Side-chain edits in a minibinder against a molybdopterin synthase subunit

The target is the molybdopterin synthase sulfur carrier subunit from the Bacteroidota/Chlorobiota group.

Target sequence: MATIQIPTPLRKYTNQQSKIEVQENNVEKAIQQLVSEYPEIKENLLDENGNIRSYINVFVGDNNIKSLDKEQTVIKEHDLVNIVPAIAGGSHYYQPCIEC

Starting binder sequence: SERERLRLELLEEIQNAIDFVNQEVEAGGLSPRRGRKALKVLEKAQRRFGKGASKRAVRKYIRRFRKLLKEMEGEILIKAQIRSMIKILRKLAQ

A model of the two together, with the target as the first chain:
Amino acid sequence: MATIQIPTPLRKYTNQQSKIEVQENNVEKAIQQLVSEYPEIKENLLDENGNIRSYINVFVGDNNIKSLDKEQTVIKEHDLVNIVPAIAGGSHYYQPCIEC
Amino acid sequence: SERERLRLELLEEIQNAIDFVNQEVEAGGLSPRRGRKALKVLEKAQRRFGKGASKRAVRKYIRRFRKLLKEMEGEILIKAQIRSMIKILRKLAQ
Repeated sequence: MATIQIPTPLRKYTNQQSKIEVQENNVEKAIQQLVSEYPEIKENLLDENGNIRSYINVFVGDNNIKSLDKEQTVIKEHDLVNIVPAIAGGSHYYQPCIEC
Repeated sequence: SERERLRLELLEEIQNAIDFVNQEVEAGGLSPRRGRKALKVLEKAQRRFGKGASKRAVRKYIRRFRKLLKEMEGEILIKAQIRSMIKILRKLAQ
């Protein structure tokens, strides 16, 4: 299993968990599993087309997936997947959905 | 040029780290004291590399970011960002 590490401001969408175990073998599928289990985090991570938002940086270990195979980056057992928001967010800030 | 591209990439990552540190402090995930320490280094780096990327400045900030890594022990996400910036700095040092 690999581990997705959740930044503090998003933990309200993951039942206060900082670490979510995933059984998927690439970043795209790992994020989809996370969103499936915690639907409220979706708008913070994915755009309307299901792509990782441009203001979300994803690291596998110390490597930004932009320098690897992006969403298709392979993740292996015991890999750490770090989600790191940036200032260029689509909603300006990674806030909860407007109606929530 | 390649050096200019790397400098701009470094500045983007510094800004992302500054915003992340501020967000973590506001959310209670990073103490204000540790936040101020990280910001001091990051903001000085931002000002220095906004002016250019001399090899002396690059070597100086490799050392400063490595020291910051030790001071941020336990802060996994912040350390990952700092290590990414060190990788860019090492390319600039070549």

Every structure and binding outcome here is a computed prediction, and none has been measured.

1. The first trial changes the binder's glutamate 24 to lysine, in helix 1, and alanine 80 to asparagine, in helix 4. The template, meaning the best design so far, is the starting binder, which has no reliable docking position and so no contacts to assign. Carrying these edits, the complex is predicted to be less stable. The variant also lacks a reliable position, so contacts cannot explain the difference. Neither edit is kept.

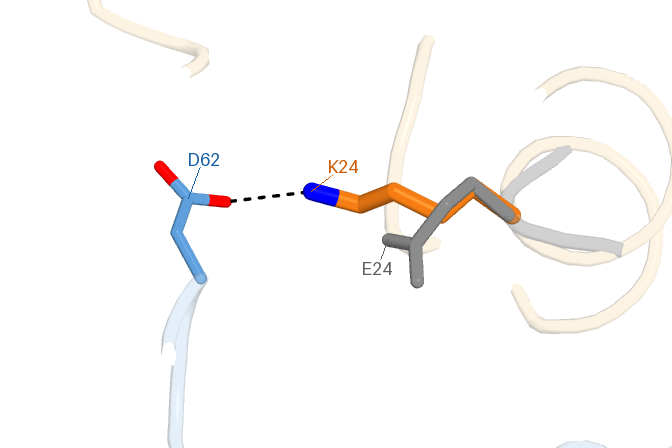
Glutamate 24 to lysine with target Asp62, the old binder laid onto the new pose; close-ups show old side chains in gray, new ones in orange and target residues in blue. The close-ups each come from a single predicted structure, whose polar contacts are dashed; the description keeps to bonds found in a majority of the models.

2. Aspartate 19 to phenylalanine alters helix 1, where the old residue has no assignable partner. The Phe19 form is predicted to grip the target far more tightly. The binder now docks convincingly, with the ring against target Pro85, Ala86 and Ile87. This nonpolar stretch offers little to a carboxylate, whereas a phenyl ring can cover it and shield it from water, which probably anchors the binder. The variant becomes the template.

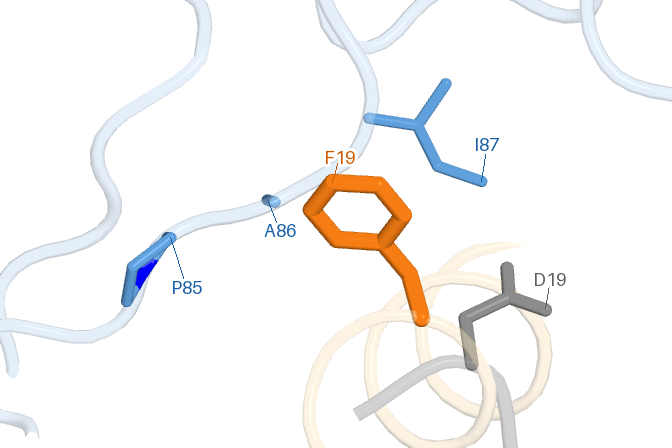
Aspartate 19 to phenylalanine, with target Pro85, Ala86 and Ile87.

3. Glycine 29 to valine adds a branched side chain in the loop after helix 1, where the glycine just grazes target Thr8. For this variant, predicted affinity falls sharply. No dependable binding mode remains. Glycine can adopt backbone angles that are costly for other residues, so valine may distort the loop or crowd the nearby target surface. Gly29 stays.

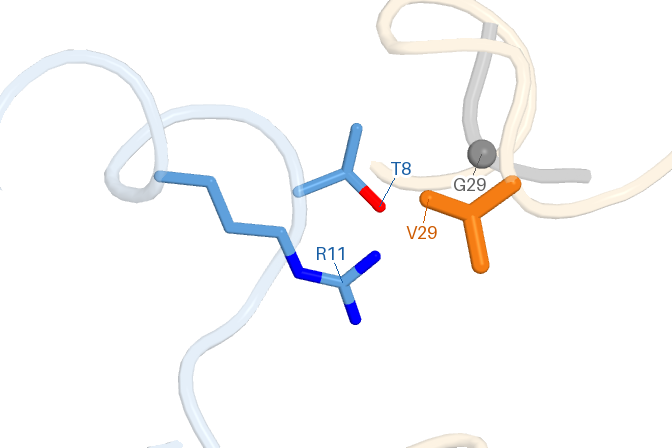
Glycine 29 to valine, laid onto the earlier pose, with target Thr8 and Arg11.

4. Three edits fall in helix 1: glutamate 12 to alanine, glutamine 15 to phenylalanine and glutamine 23 to phenylalanine. Binder Glu12 has no lasting target contact, Gln15 brushes target Ile87, and Gln23 rests on target Pro9. The binder is now expected to bind much less readily. Its placement becomes uncertain. Two new rings may be more than this face can accommodate, though no single edit can be blamed. The template is unchanged.

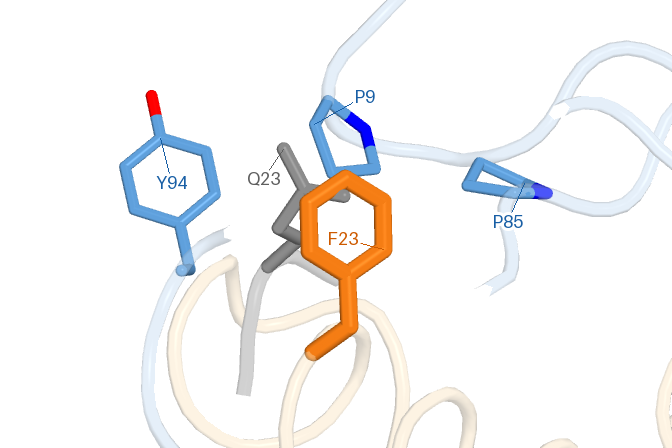
Glutamine 23 to phenylalanine, with target Pro9, Pro85 and Tyr94.

5. Phenylalanine 19 to tyrosine is combined with arginine 83 to lysine and lysine 87 to glutamine, both in helix 4. Binder Phe19 covers target residues 85 to 87, Arg83 lies against target Asp62, and Lys87 hydrogen-bonds to target Asn63. On this prediction, the edits would make binding much weaker. The model no longer settles on an interface. Altering both polar contacts may loosen helix 4, but their effect cannot be separated here from that of the added hydroxyl. All three edits are dropped.

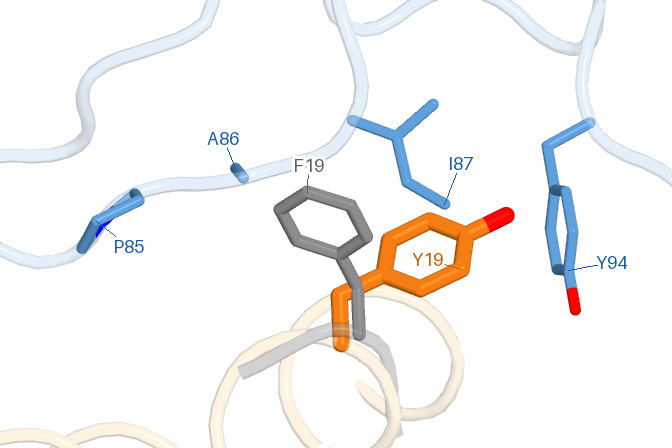
Phenylalanine 19 to tyrosine, laid onto the earlier pose, with target Pro85, Ala86, Ile87 and Tyr94.

6. Glutamine 23 to methionine accompanies tyrosine 61 to phenylalanine. Binder Gln23 touches target Pro9, while Tyr61, in helix 3, has no persistent target partner. With this pair, the modelled complex appears far more stable than the template's. Met23 reaches both Pro9 and Pro85 of the target, and Phe61 stays out of the interface. Elsewhere, binder Phe20 gains contact with target Pro7, Leu77 meets target Gln5, and Arg83 forms a salt bridge with target Asp62. A flexible, nonpolar methionine plausibly suits two proline rings better than an amide does, although Phe61 could contribute through the binder's fold. Both edits enter the template.

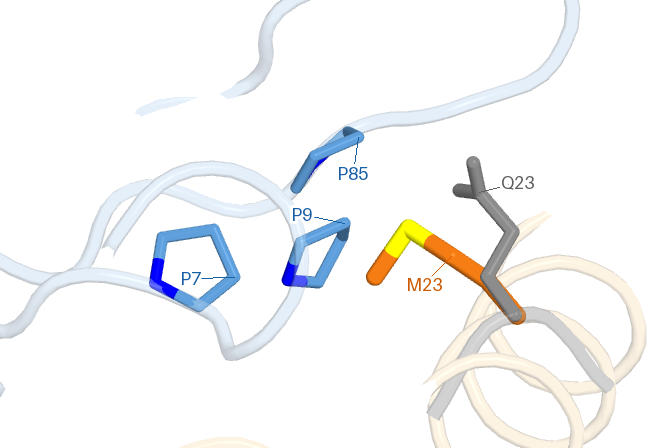
Glutamine 23 to methionine, with target Pro7, Pro9 and Pro85.

7. The edits are glutamate 9 to glutamine in helix 1, serine 54 to aspartate in a loop, and isoleucine 88 to lysine in helix 4. None of these binder residues has a steady contact with the target. The edited form is predicted to grip the target more tightly. The new residues make no steady contacts either, so the interface does not explain the gain. An indirect effect on fold or charge distribution is possible. All three are carried forward.

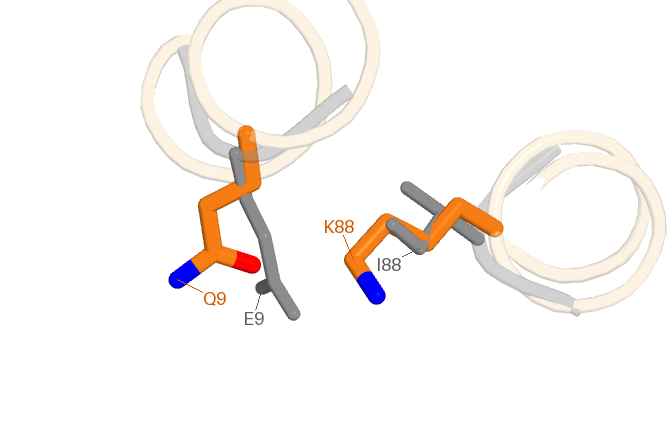
Glutamate 9 to glutamine and isoleucine 88 to lysine, with no target residue near enough to be drawn.

8. Phenylalanine 19 to leucine joins two edits in helix 4, isoleucine 76 to threonine and alanine 80 to leucine. In the template, Phe19 touches target Pro85, Ala86, Ile87 and Tyr94, Ile76 rests on target Gln5, and Ala80 skims target Gly61, Asp62 and Asn82. Computed affinity for this variant drops steeply. Leu19 keeps only Ala86 and Ile87, and Thr76 hardly reaches Gln5. Leu80 does meet target Phe59 and Asn82, but binder Met23 loses target Pro9 and Leu77 loses target Gln5. The new packing seems too little to offset losses on both helices. The template stands.

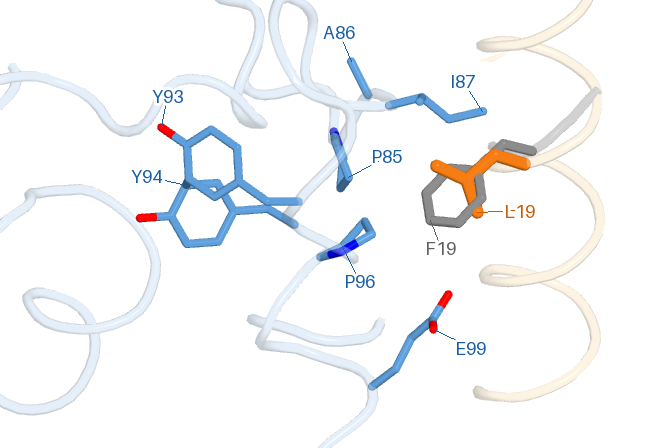
Phenylalanine 19 to leucine, with target Pro85, Ala86, Ile87 and Tyr94 among the residues drawn.

9. Phenylalanine 19 to tyrosine is now made alone, adding a hydroxyl to the ring that lies on target residues 85 to 87 and Tyr94. The binder is expected to bind about as readily as before. Tyr19 preserves the contacts with residues 85 to 87 and exchanges target Tyr94 for Pro96. The shared aromatic ring apparently does the work. This also points toward the helix 4 edits as the trouble in trial 5, though that template was different. Phe19 is retained.

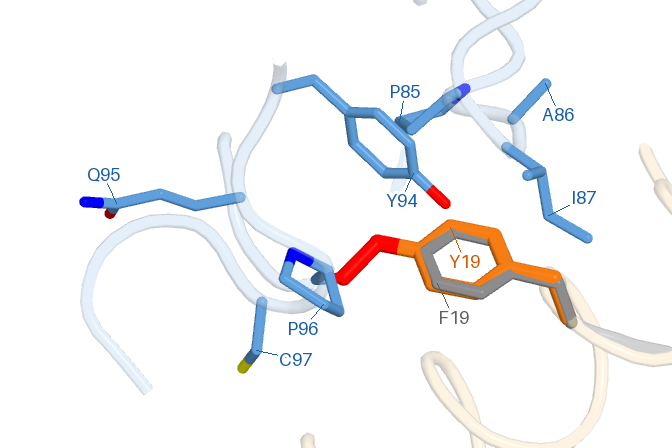
Phenylalanine 19 to tyrosine, with target Pro85, Ala86, Ile87, Tyr94 and Pro96 among the residues drawn.

10. Asparagine 16 to methionine, in helix 1, is paired with alanine 80 to arginine. Binder Asn16 lies against target Ala86 and hydrogen-bonds to the backbone of target Ile87, while Ala80 lightly touches target Gly61, Asp62 and Asn82. The prediction is that binding would be far weaker. No trustworthy arrangement emerges. Methionine cannot replace the amide's hydrogen bond, and arginine may be too large for its site; either could be responsible. Neither is kept.

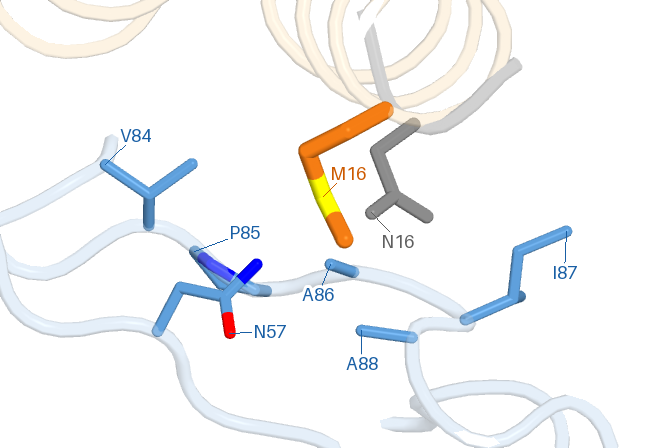
Asparagine 16 to methionine, laid onto the earlier pose, with target Asn57 and Val84 through Ala88.

11. Glycine 29 to alanine adds just a methyl group to the loop residue that grazes target Thr8. Carrying Ala29, the complex is predicted to be much less stable. As with valine, the binder loses its defined position. That so small a side chain has this effect suggests that the loop needs glycine's backbone freedom, or has no room to spare. The template keeps Gly29.

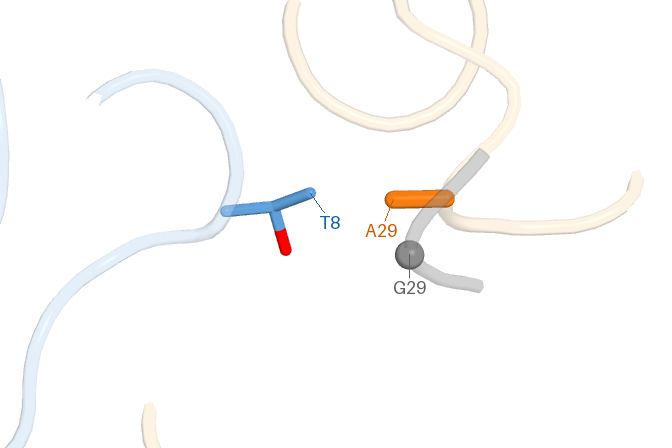
Glycine 29 to alanine, with target Thr8.

12. Asparagine 16 to threonine, made alone, replaces the amide that touches target Ala86 and bonds to the backbone of target Ile87. In the model, the Thr16 form holds the target far less tightly. It still meets Ala86, but the hydrogen bond is gone. Threonine's hydroxyl sits closer to the helix and probably cannot reach, so polarity alone seems insufficient. Loss of the same bond could also account for trial 10. Asn16 stays.

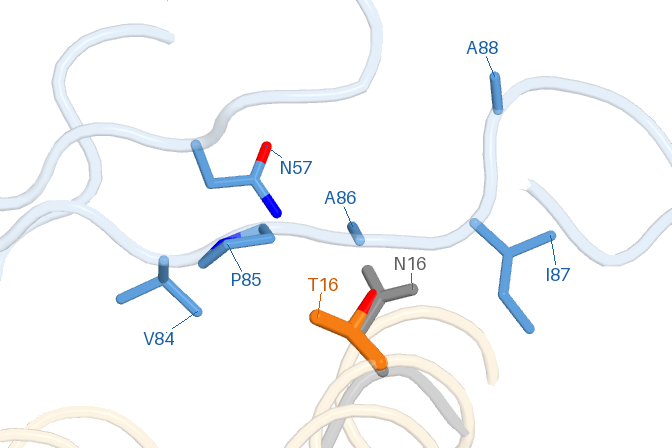
Asparagine 16 to threonine, with target Asn57 and Val84 through Ala88.

13. Glutamate 24 to glutamine and alanine 27 to glycine both alter helix 1. Binder Glu24 lies against target Thr8 and hydrogen-bonds to its side chain and backbone, and Ala27 nestles against target Thr8 and Pro9. Predicted affinity falls far below the template's. The docking becomes unreliable. A neutral amide generally accepts hydrogen bonds less strongly than a carboxylate, while glycine removes a packing methyl and tends to weaken helices. Either or both may matter, and the pair is discarded.

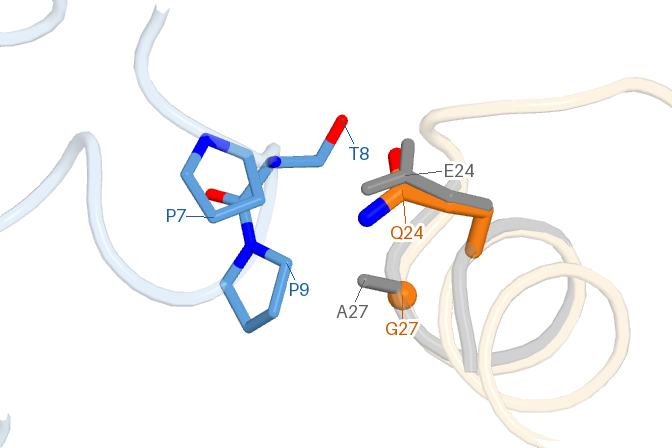
Glutamate 24 to glutamine and alanine 27 to glycine, laid onto the earlier pose, with target Pro7, Thr8 and Pro9.

14. Isoleucine 76 to leucine and alanine 80 to glutamate are made together in helix 4. Binder Ile76 rests on target Gln5, and Ala80 sits at the fringe of target Gly61, Asp62 and Asn82. So edited, the binder is expected to bind far less readily. No convincing interface is found. Glu80 would bring a negative charge near Asp62, and leucine's different branching may fit Gln5 poorly, but neither effect is isolated. The template is unchanged.

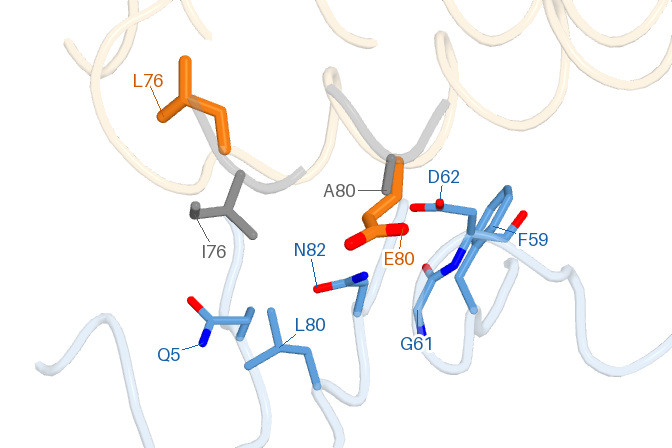
Alanine 80 to glutamate and isoleucine 76 to leucine, laid onto the earlier pose, with target Gln5, Gly61, Asp62 and Asn82 among the residues drawn.

15. Methionine 23 to tyrosine comes with serine 84 to tyrosine, in helix 4. Binder Met23 spans target Pro9, Pro85 and Tyr94, while Ser84 only brushes target Phe59 and Asp62. On this prediction, the two edits would weaken binding. Tyr23 keeps both prolines but loses target Tyr94. Binder Tyr84 spreads over target Phe59, Asn63, Asn64 and Ser67, and binder Glu12 gains a salt bridge with target Lys66. However, binder Asn16 loses its bond to the target backbone. The rings may shift the binder, giving up a hydrogen bond worth more than the added contacts. Neither edit is kept.

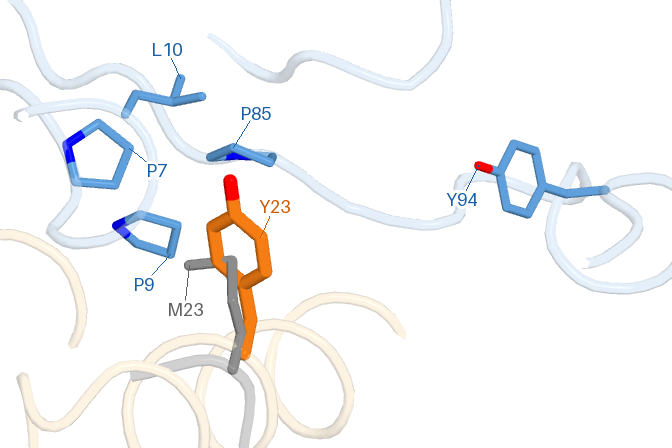
Methionine 23 to tyrosine, with target Pro7, Pro9, Leu10, Pro85 and Tyr94.

16. This trial changes phenylalanine 19 to tyrosine, phenylalanine 20 to tryptophan and methionine 23 to leucine. All three binder residues touch target Pro85; Phe19 also meets Ala86, Ile87 and Tyr94, Phe20 meets Pro7 and Val84, and Met23 meets Pro9 and Tyr94. The predicted complex appears far less stable than the template's. The binder has no clear resting place. Since Tyr19 alone is tolerated on this template, suspicion falls on the bulk of tryptophan or the shorter, branched shape of leucine. The template stands.

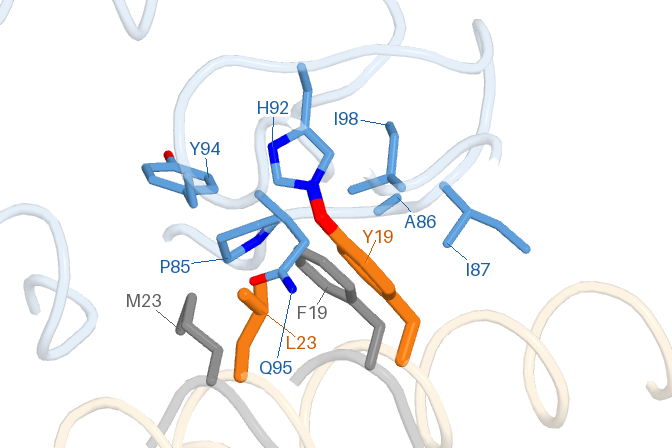
Phenylalanine 19 to tyrosine and methionine 23 to leucine, with target Pro85, Ala86, Ile87 and Tyr94 among the residues drawn.

17. The edits are phenylalanine 20 to methionine, alanine 27 to leucine and isoleucine 76 to leucine. Binder Phe20 covers target Pro7, Val84 and Pro85, Ala27 adjoins target Thr8 and Pro9, and Ile76 meets target Gln5. This form is computed to grip the target much less tightly. Its position is left unresolved. All three sites remain nonpolar, so shape is the likelier problem: a flat ring is lost, and a leucine must fit where a methyl group sat. Their separate effects are unknown, and none is kept.

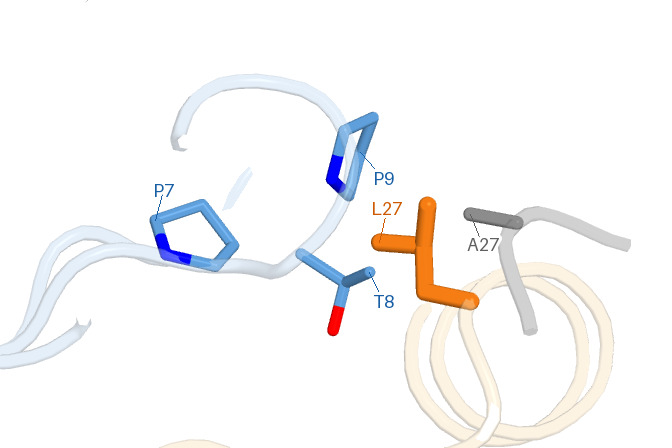
Alanine 27 to leucine, laid onto the earlier pose, with target Pro7, Thr8 and Pro9.

18. Glycine 29 to serine is combined with isoleucine 76 to leucine, altering the light touch on target Thr8 and the packing on target Gln5. For this variant, modelled affinity declines greatly. Again no dependable complex forms. The results with valine and alanine suggest that losing Gly29 could suffice, so this says little about Leu76, which never appears alone. Both edits are dropped.

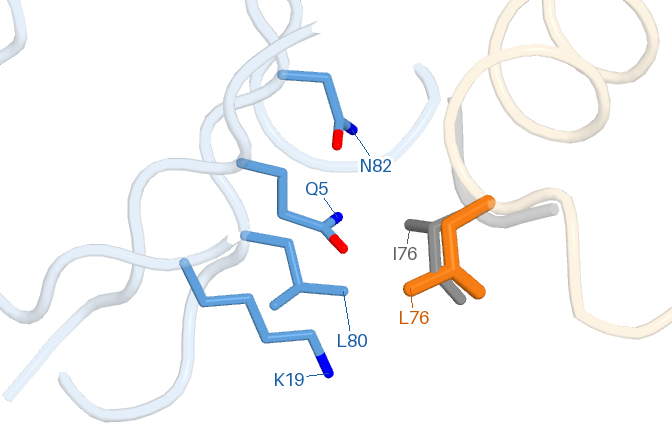
Isoleucine 76 to leucine, with target Gln5, Lys19, Leu80 and Asn82.

19. Phenylalanine 19 to isoleucine, made alone, replaces the ring on target Pro85, Ala86, Ile87 and Tyr94 with a branched aliphatic group. The binder is predicted to bind far less readily. Ile19 touches only Ala86, and binder Asn16 loses its hydrogen bond to target Ile87. Taken with leucine's reduced contacts and tyrosine's tolerance, this suggests that the site needs an aromatic ring's breadth, which may also hold Asn16 in place. Phe19 stays.

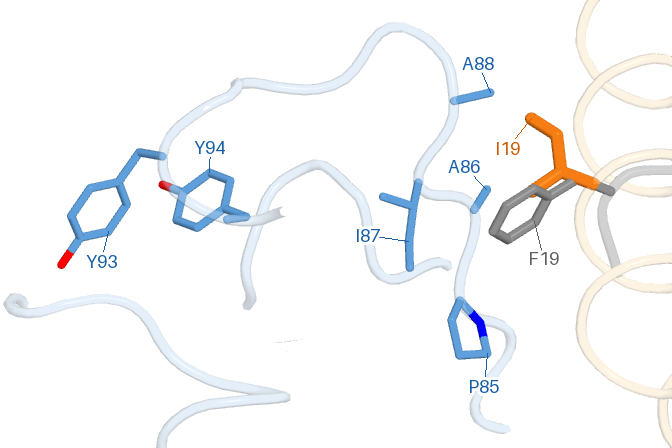
Phenylalanine 19 to isoleucine, with target Pro85 through Ala88, Tyr93 and Tyr94.

The best design overall is the template from trial 7, carrying Gln9, Phe19, Met23, Asp54, Phe61 and Lys88. It has a confidently modelled interface and is predicted to bind far better than the starting binder.

Final binder sequence: SERERLRLQLLEEIQNAIFFVNMEVEAGGLSPRRGRKALKVLEKAQRRFGKGADKRAVRKFIRRFRKLLKEMEGEILIKAQIRSMIKKLRKLAQ

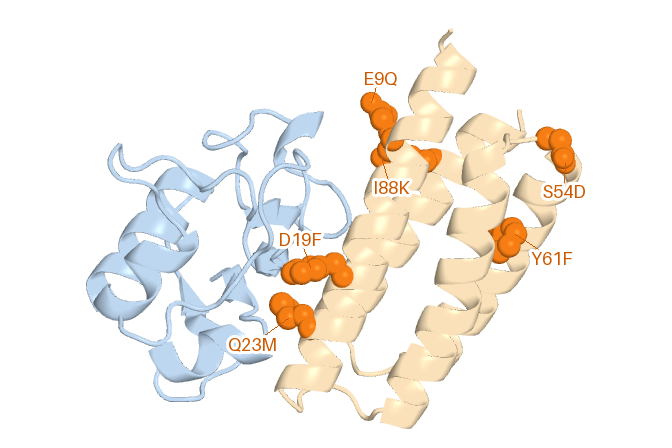
The final complex, with the target in pale blue, the binder in pale orange and side chains that differ from the start as orange spheres.

Against this target, the predictions favor a helix that lays nonpolar side chains across target Pro7, Pro9 and Val84 through Ile87. Binder position 19 needs an aromatic ring, either phenylalanine or tyrosine. Position 16 favors asparagine, which reaches the target's Ile87 backbone, and the loop favors glycine at 29. These preferences rest on single edits. With less certainty, since the evidence comes from combined edits, the predictions favor phenylalanine at 20, flexible methionine at 23, glutamate at 24 to hydrogen-bond with target Thr8, and a small alanine at 27.

Helix 4 supplies the rest of the modelled interface: binder Ile76 and Leu77 against target Gln5, Gln81 against target Val84, Arg83 against target Asp62, and Lys87 bonded to target Asn63. Alanine remains the safer choice at 80, although no replacement is tested alone. The predictions argue against aspartate or a branched aliphatic residue at 19, against adding a side chain at 29, and against bulk that gains new contacts at the expense of the Asn16 hydrogen bond.